Engineer: The target is a DUF192 domain-containing protein from Acidobacteriota: MKVSVRNQTRNAVLGDAVEVADTSEKRRVGLLKHVRLEPGSGLWITPCESVHTFFMKFPIDLVYIDKKRKVRKVRNAVPAWRLSACLTAHSILELPAGTAKKTGTQAGDELLIETLS

The starting antibody Fv is: VH: EVQLLESGGGLVQPGGSLRLSCAASGFTFSSYDMSWVRQAPGKGLEWVSSIDDKGLATYYADSVKGRFTISRDNSKNTLYLQMNSLRAEDTAVYYCARADLDGLDGGNAGLVWGQGTTVTVSS VL: QAVLTQPASLSASPGASASLTCTLRSGIDVGRRIIYWYQQKPGSPPQYLLRYFVVPTKQQGSGVPSRFSGSKDASANAGILLISGLQSEDEADYYCMIIHPKQYVFGGGTKLTVL

This is the structural model for those sequences.
Amino acid sequence: MKVSVRNQTRNAVLGDAVEVADTSEKRRVGLLKHVRLEPGSGLWITPCESVHTFFMKFPIDLVYIDKKRKVRKVRNAVPAWRLSACLTAHSILELPAGTAKKTGTQAGDELLIETLS
Amino acid sequence: EVQLLESGGGLVQPGGSLRLSCAASGFTFSSYDMSWVRQAPGKGLEWVSSIDDKGLATYYADSVKGRFTISRDNSKNTLYLQMNSLRAEDTAVYYCARADLDGLDGGNAGLVWGQGTTVTVSS
Amino acid sequence: QAVLTQPASLSASPGASASLTCTLRSGIDVGRRIIYWYQQKPGSPPQYLLRYFVVPTKQQGSGVPSRFSGSKDASANAGILLISGLQSEDEADYYCMIIHPKQYVFGGGTKLTVL
Repeated sequence: MKVSVRNQTRNAVLGDAVEVADTSEKRRVGLLKHVRLEPGSGLWITPCESVHTFFMKFPIDLVYIDKKRKVRKVRNAVPAWRLSACLTAHSILELPAGTAKKTGTQAGDELLIETLS
Repeated sequence: EVQLLESGGGLVQPGGSLRLSCAASGFTFSSYDMSWVRQAPGKGLEWVSSIDDKGLATYYADSVKGRFTISRDNSKNTLYLQMNSLRAEDTAVYYCARADLDGLDGGNAGLVWGQGTTVTVSS
Repeated sequence: QAVLTQPASLSASPGASASLTCTLRSGIDVGRRIIYWYQQKPGSPPQYLLRYFVVPTKQQGSGVPSRFSGSKDASANAGILLISGLQSEDEADYYCMIIHPKQYVFGGGTKLTVL
């Protein structure tokens, strides 16, 4: 299942082919089978408030959002072999490194996430 | 080096009020979420309240909702806890804590703690 | 039902190992939580020891000896702090912590006595 993700506050697209990890297996696997993320792709992990990048082959942006899809925390270009968590998050977007910086995405922004059939 | 210095504790009667302060130094205060955690005499740690780095989102333990207000002044590098309608069960050492869940600032992660200030609520 | 349960006390001899457990409530999967551990000595604030998520990668706090390590027991739904080669200075209270939506949650703490 794929979704589109728009930053409504900044009027910018974060991704238009973002995969959803909403099962225990998908959340466990995450991006570990990927060798890169193409622009516009990513992973939305839900529910989730903690992630790791162990064994990752590329850096990623982490965008934490709450149940109302407000951004609570942004980590830019997180390298492999790191841990990250956010107290107030309900879910996490893993995006190509640089996406948050290029779009000006920051805490307090409101996102729109729509299902792509 | 991270320093967190709490003040404002003391003896107060039930129903009274106190305002705790936490002076922060040695890090960019405005970049970190902050919390209060308390410890009653001879008891364990109990989370009380948290505030995000911009002061826009606040969260409270159920035991203190409606009585305590967390706030921060990023221009003064100071965290506050306004405590109203105090009860005997609020008697504790109150710790100011910086949240670094990712371990970005050196080798220490999670909560980085101050020295604490003692609040005693007694008739 | 408590979110995190720790035994109230544990005793072990110098040079031995101590295994401190932090059991998560049914419905909270230990495999999906970072477990943070703190040491508290009498009269002092807590200090960060280490954290553990999925692999035995060192996440020690500054100055924490390598004889402290973290792991998990999935069948018991528990985080584990292992202290090997116990020394008298390890006598302290030990707390686990997790993030549980919008809250930091602590265990009740374990008083470790080194006899």

Every structure and effect on binding discussed here comes from computation, not from an experiment.

Numbering each chain sequentially, is light R32W predicted to weaken or strengthen binding?

Analyst: It weakens predicted binding greatly. Light R32, in CDR-L1, sits near target R27, so the edit removes a clash of positive charges. Yet the variant has no reliable placement on the target. Tryptophan's large double ring may fit poorly here, but there are no new contacts to confirm that.

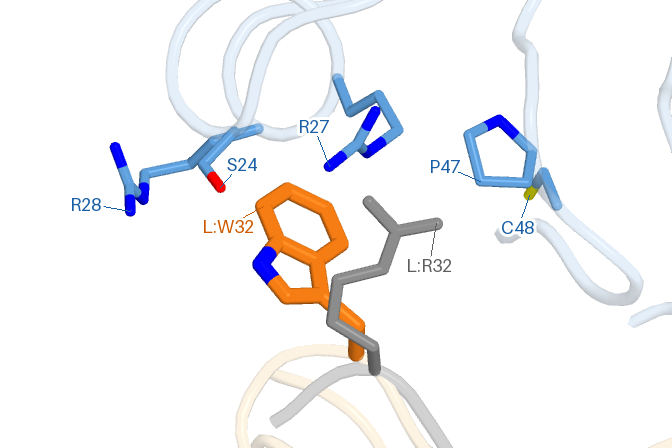
Light R32W is shown with the old side chain in gray, the new one in orange, and target S24, R27, R28, P47 and C48 in blue. Only one of the repeated predictions is pictured each time, with dashes for its possible hydrogen bonds; the text counts only contacts that most of the models share.

Engineer: Summarise the expected effect on binding of light R32K together with light R33Q.

Analyst: Sharply reduced binding is expected. Lysine keeps the charge at light 32, while glutamine removes the one that lets light R33 form a salt bridge with target E49. That loss is a plausible cause, but the modelled complex is uncertain and the edits come together. The starting design stays as the template, the best so far and the basis for further edits.

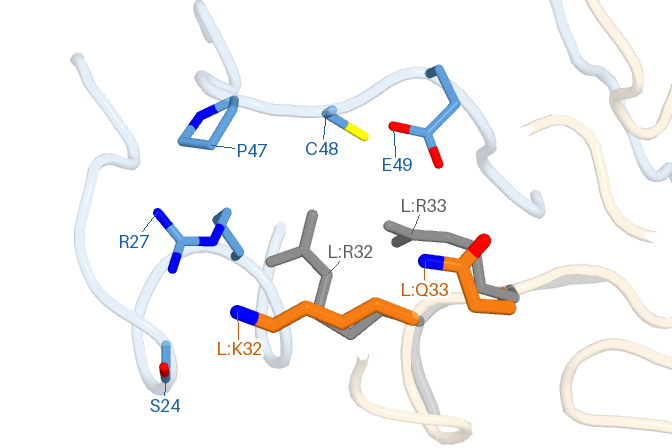
Light R32K and R33Q are laid onto the template's pose beside target S24, R27, P47, C48 and E49.

Engineer: Does heavy D102W make a better or a worse predicted binder?

Analyst: A far worse one, by prediction. Heavy D102, in CDR-H3, forms salt bridges with target K73 and R75, and hydrogen bonds with target S84 and the backbone of target A85. The tryptophan's contacts cannot be assigned, but a bulky, neutral ring seems ill suited to this positive, polar site.

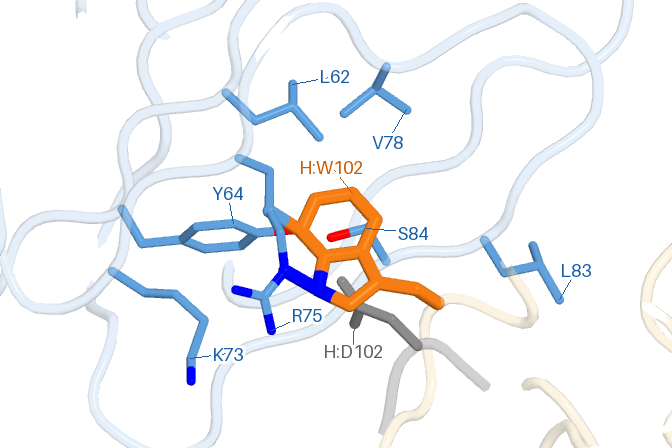
Heavy D102W is shown among target residues including K73, R75, L83 and S84.

Engineer: Does light I99F weaken or strengthen modelled binding?

Analyst: It weakens modelled binding severely. Light I99, in CDR-L3, rests against target L87. Phenylalanine is hydrophobic too, but its rigid ring may need more room than is available. The variant settles into no clear binding arrangement, so crowding is only an inference.

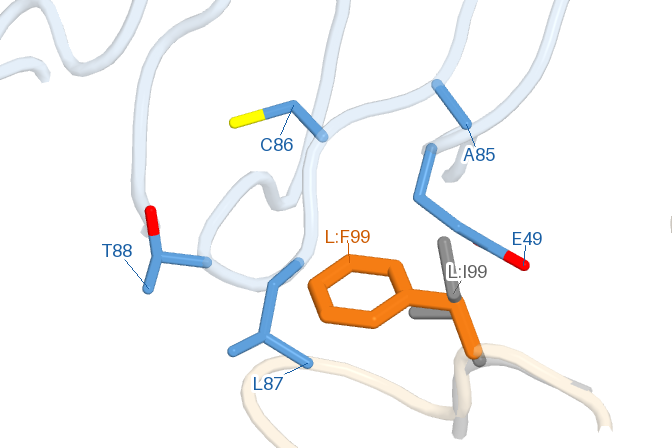
Light I99F is laid onto the template's pose near target E49, A85, C86, L87 and T88.

Engineer: What is the computed consequence of heavy L101V?

Analyst: Computed binding is greatly reduced. Heavy L101, in CDR-H3, makes a nonpolar contact with target A85. Valine is a carbon shorter and branches next to the backbone, so it may fail to reach that small side chain. Its actual position is unresolved.

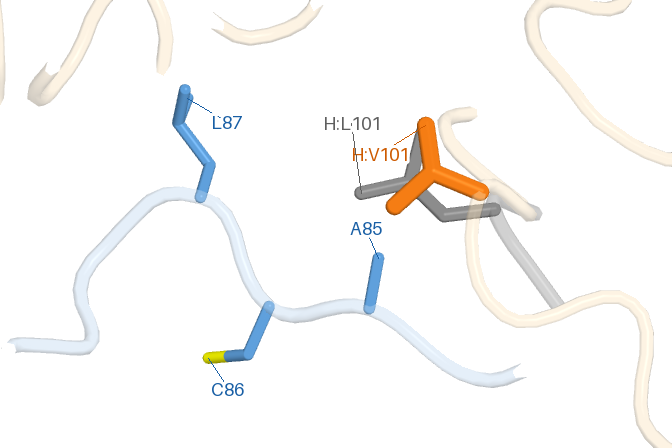
Heavy L101V is shown beside target A85, C86 and L87.

Engineer: Would you expect a better or a worse binder from light I99M?

Analyst: A worse binder is predicted, though the drop is smaller than with phenylalanine. Flexible methionine might adapt more easily than a ring while still matching target L87 less well than compact, branched isoleucine. The modelled complex is too uncertain to show whether that contact survives.

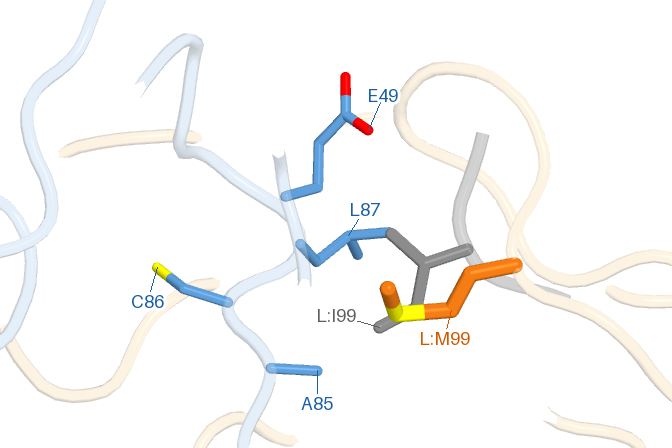
Light I99M is shown with target E49, A85, C86 and L87.

Engineer: Is heavy D102E predicted to weaken or strengthen binding?

Analyst: It weakens predicted binding by a large margin, and no dependable pose emerges. Glutamate keeps the negative charge, so charge alone appears insufficient. Its extra methylene probably moves the carboxylate away from the spot where aspartate engages target K73, R75, S84 and A85 together.

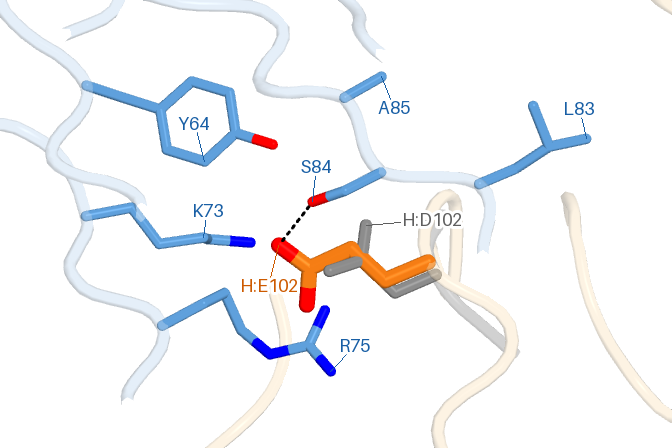
Heavy D102E is shown with target Y64, K73, R75, L83, S84 and A85.

Engineer: Sum up what heavy L101I does to modelled binding.

Analyst: Modelled binding is much reduced, and the variant's contacts are unclear. Isoleucine matches leucine in size but, like valine, branches next to the backbone. That suggests leucine's shape matters, either for meeting target A85 or for holding the loop's conformation.

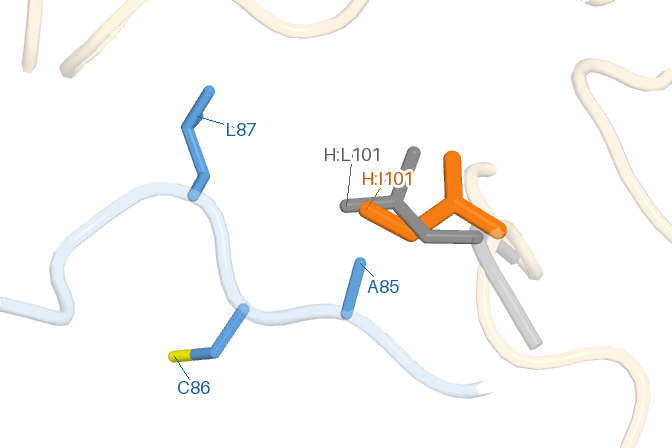
Heavy L101I is shown next to target A85, C86 and L87.

Engineer: Could you assess whether heavy D52E gives a better or a worse predicted binder?

Analyst: A better predicted binder. Heavy D52, in CDR-H2, has no consistent contact with the target, whereas glutamate forms a salt bridge with target R72. The added methylene likely supplies the reach. Elsewhere, light I99 gains contact with target E49, and heavy D102 stops pressing against target R75 while keeping the salt bridge. This variant becomes the template.

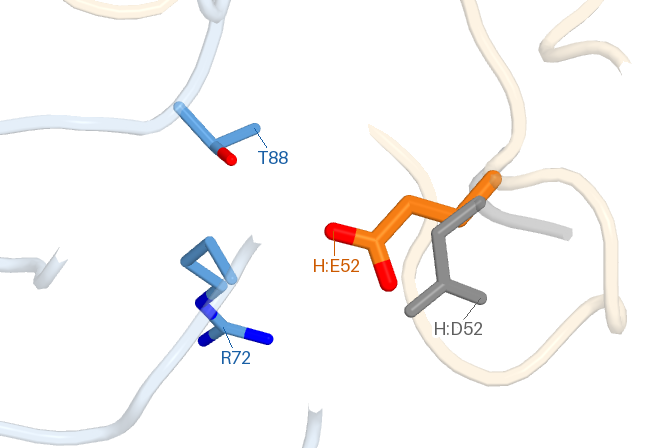
Heavy D52E is shown with target R72 and T88.

Engineer: On that template, do light I34F and light V55M together weaken or strengthen computed binding?

Analyst: They weaken computed binding greatly. Light I34, in CDR-L1, touches target S50, and light V55, in CDR-L2, lies against target F54 and F55. Both replacements are larger and could crowd a close fit. With no trustworthy structure and neither edit made alone, the loss cannot be pinned on either.

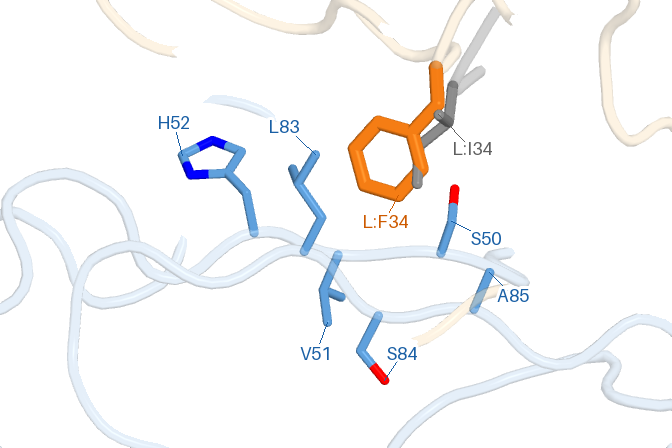
Light I34F is shown with target S50, V51, H52, L83, S84 and A85.

Engineer: Summarise the predicted binding consequence of light R33N.

Analyst: Predicted binding falls steeply. In the template, light R33 lies along target E49 and forms a salt bridge with it. Asparagine is short and neutral, so it probably gives up both reach and attraction, although the variant cannot be placed with confidence.

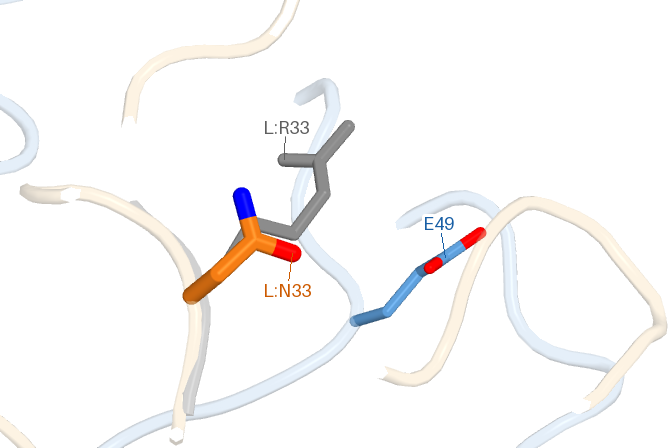
Light R33N is shown beside target E49.

Engineer: Is light R33K expected to make a better or a worse binder?

Analyst: A better binder is expected. Lysine retains the salt bridge with target E49 without arginine's additional close contact. Set beside asparagine, this suggests that the positive charge matters, but the contacts do not explain why lysine beats arginine. The template now carries heavy D52E and light R33K.

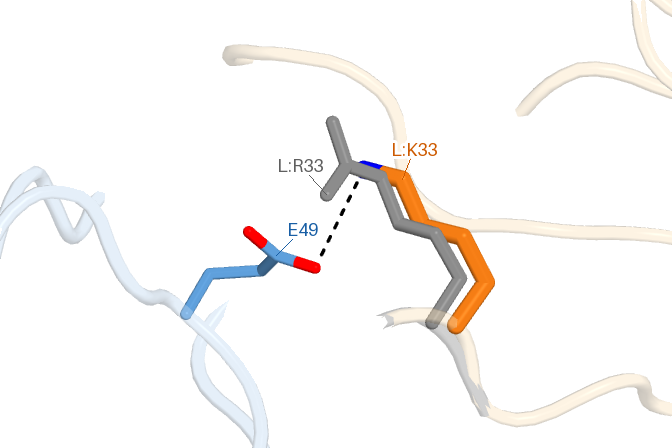
Light R33K is shown beside target E49.

Engineer: Does heavy L101V weaken or strengthen predicted binding on this template?

Analyst: It again weakens predicted binding greatly. Heavy L101 still meets target A85 in the template, and the valine variant again lacks a reliable pose. The edits elsewhere apparently do not relax the preference for leucine.

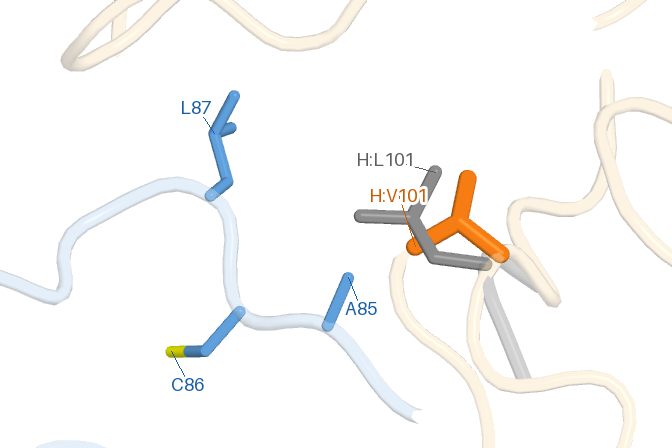
Heavy L101V is shown with target A85, C86 and L87.

Engineer: What is the modelled consequence of combining heavy L104D and light R32F?

Analyst: Modelled binding is enhanced, and both edits are kept. Heavy L104, in CDR-H3, only leans on target R75, while aspartate forms salt bridges with target R75 and R82, matching the local positive charge.

In the template, light R32 touches the like-charged target R27 and hydrogen bonds to the backbone of target P47. Phenylalanine gives up that bond, removes the repulsion and lies against target S24, R27 and R28 on a helix. Its ring may fit where the larger tryptophan does not, though those variants have different templates. Meanwhile, heavy L101 gains contact with target C86, and heavy D102 loses its hydrogen bond to the backbone of target A85. Neither edit is isolated, so the gain belongs to the pair.

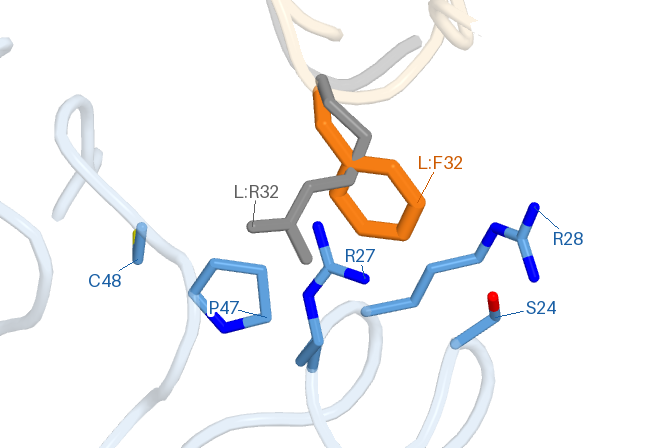
Light R32F is shown with target S24, R27, R28, P47 and C48.

Engineer: Which design ranks best overall?

Analyst: The one carrying heavy D52E, heavy L104D, light R32F and light R33K. It is predicted to bind far better than the start, and its interface is modelled with confidence. Its sequence is: VH: EVQLLESGGGLVQPGGSLRLSCAASGFTFSSYDMSWVRQAPGKGLEWVSSIEDKGLATYYADSVKGRFTISRDNSKNTLYLQMNSLRAEDTAVYYCARADLDGDDGGNAGLVWGQGTTVTVSS VL: QAVLTQPASLSASPGASASLTCTLRSGIDVGFKIIYWYQQKPGSPPQYLLRYFVVPTKQQGSGVPSRFSGSKDASANAGILLISGLQSEDEADYYCMIIHPKQYVFGGGTKLTVL

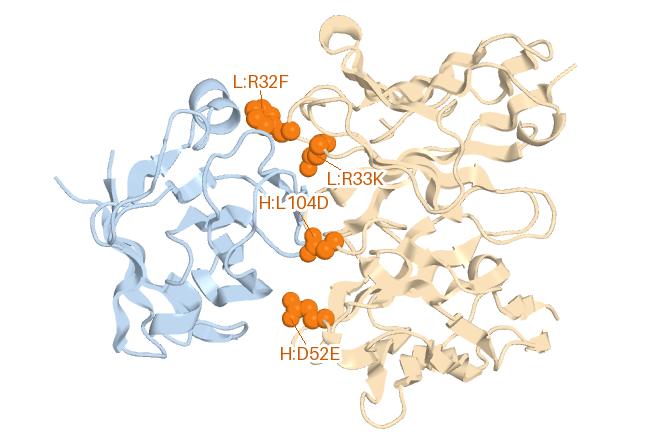
The final complex is shown with the target in pale blue, the binder in pale orange and the side chains that differ from the start as orange spheres.

Engineer: What does this target want from a binder?

Analyst: The predictions favor acidic side chains of suitable length facing target R72, K73, R75 and R82. That means glutamate at heavy 52 and aspartate at heavy 102 and 104. Opposite target E49 they favor a positive charge at light 33, preferably lysine. Against the target helix they favor phenylalanine at light 32, though that choice and heavy D104 are supported only as a pair.

They also favor closely fitted nonpolar side chains: leucine at heavy 101 against target A85 and C86, and isoleucine at light 99 against target L87. Light I34 meets target S50, while light F53, V54 and V55 cover target S50 to H52, F54, F55 and L83. Light F53 and V54 are never varied, so their role rests on modelled contacts alone.

The predictions argue against tryptophan at light 32 or heavy 102, a neutral amide at light 33, and enlarging light 34 and 55 together. Even conservative edits are disfavored where shape seems to matter: glutamate at heavy 102, valine or isoleucine at heavy 101, and methionine or phenylalanine at light 99.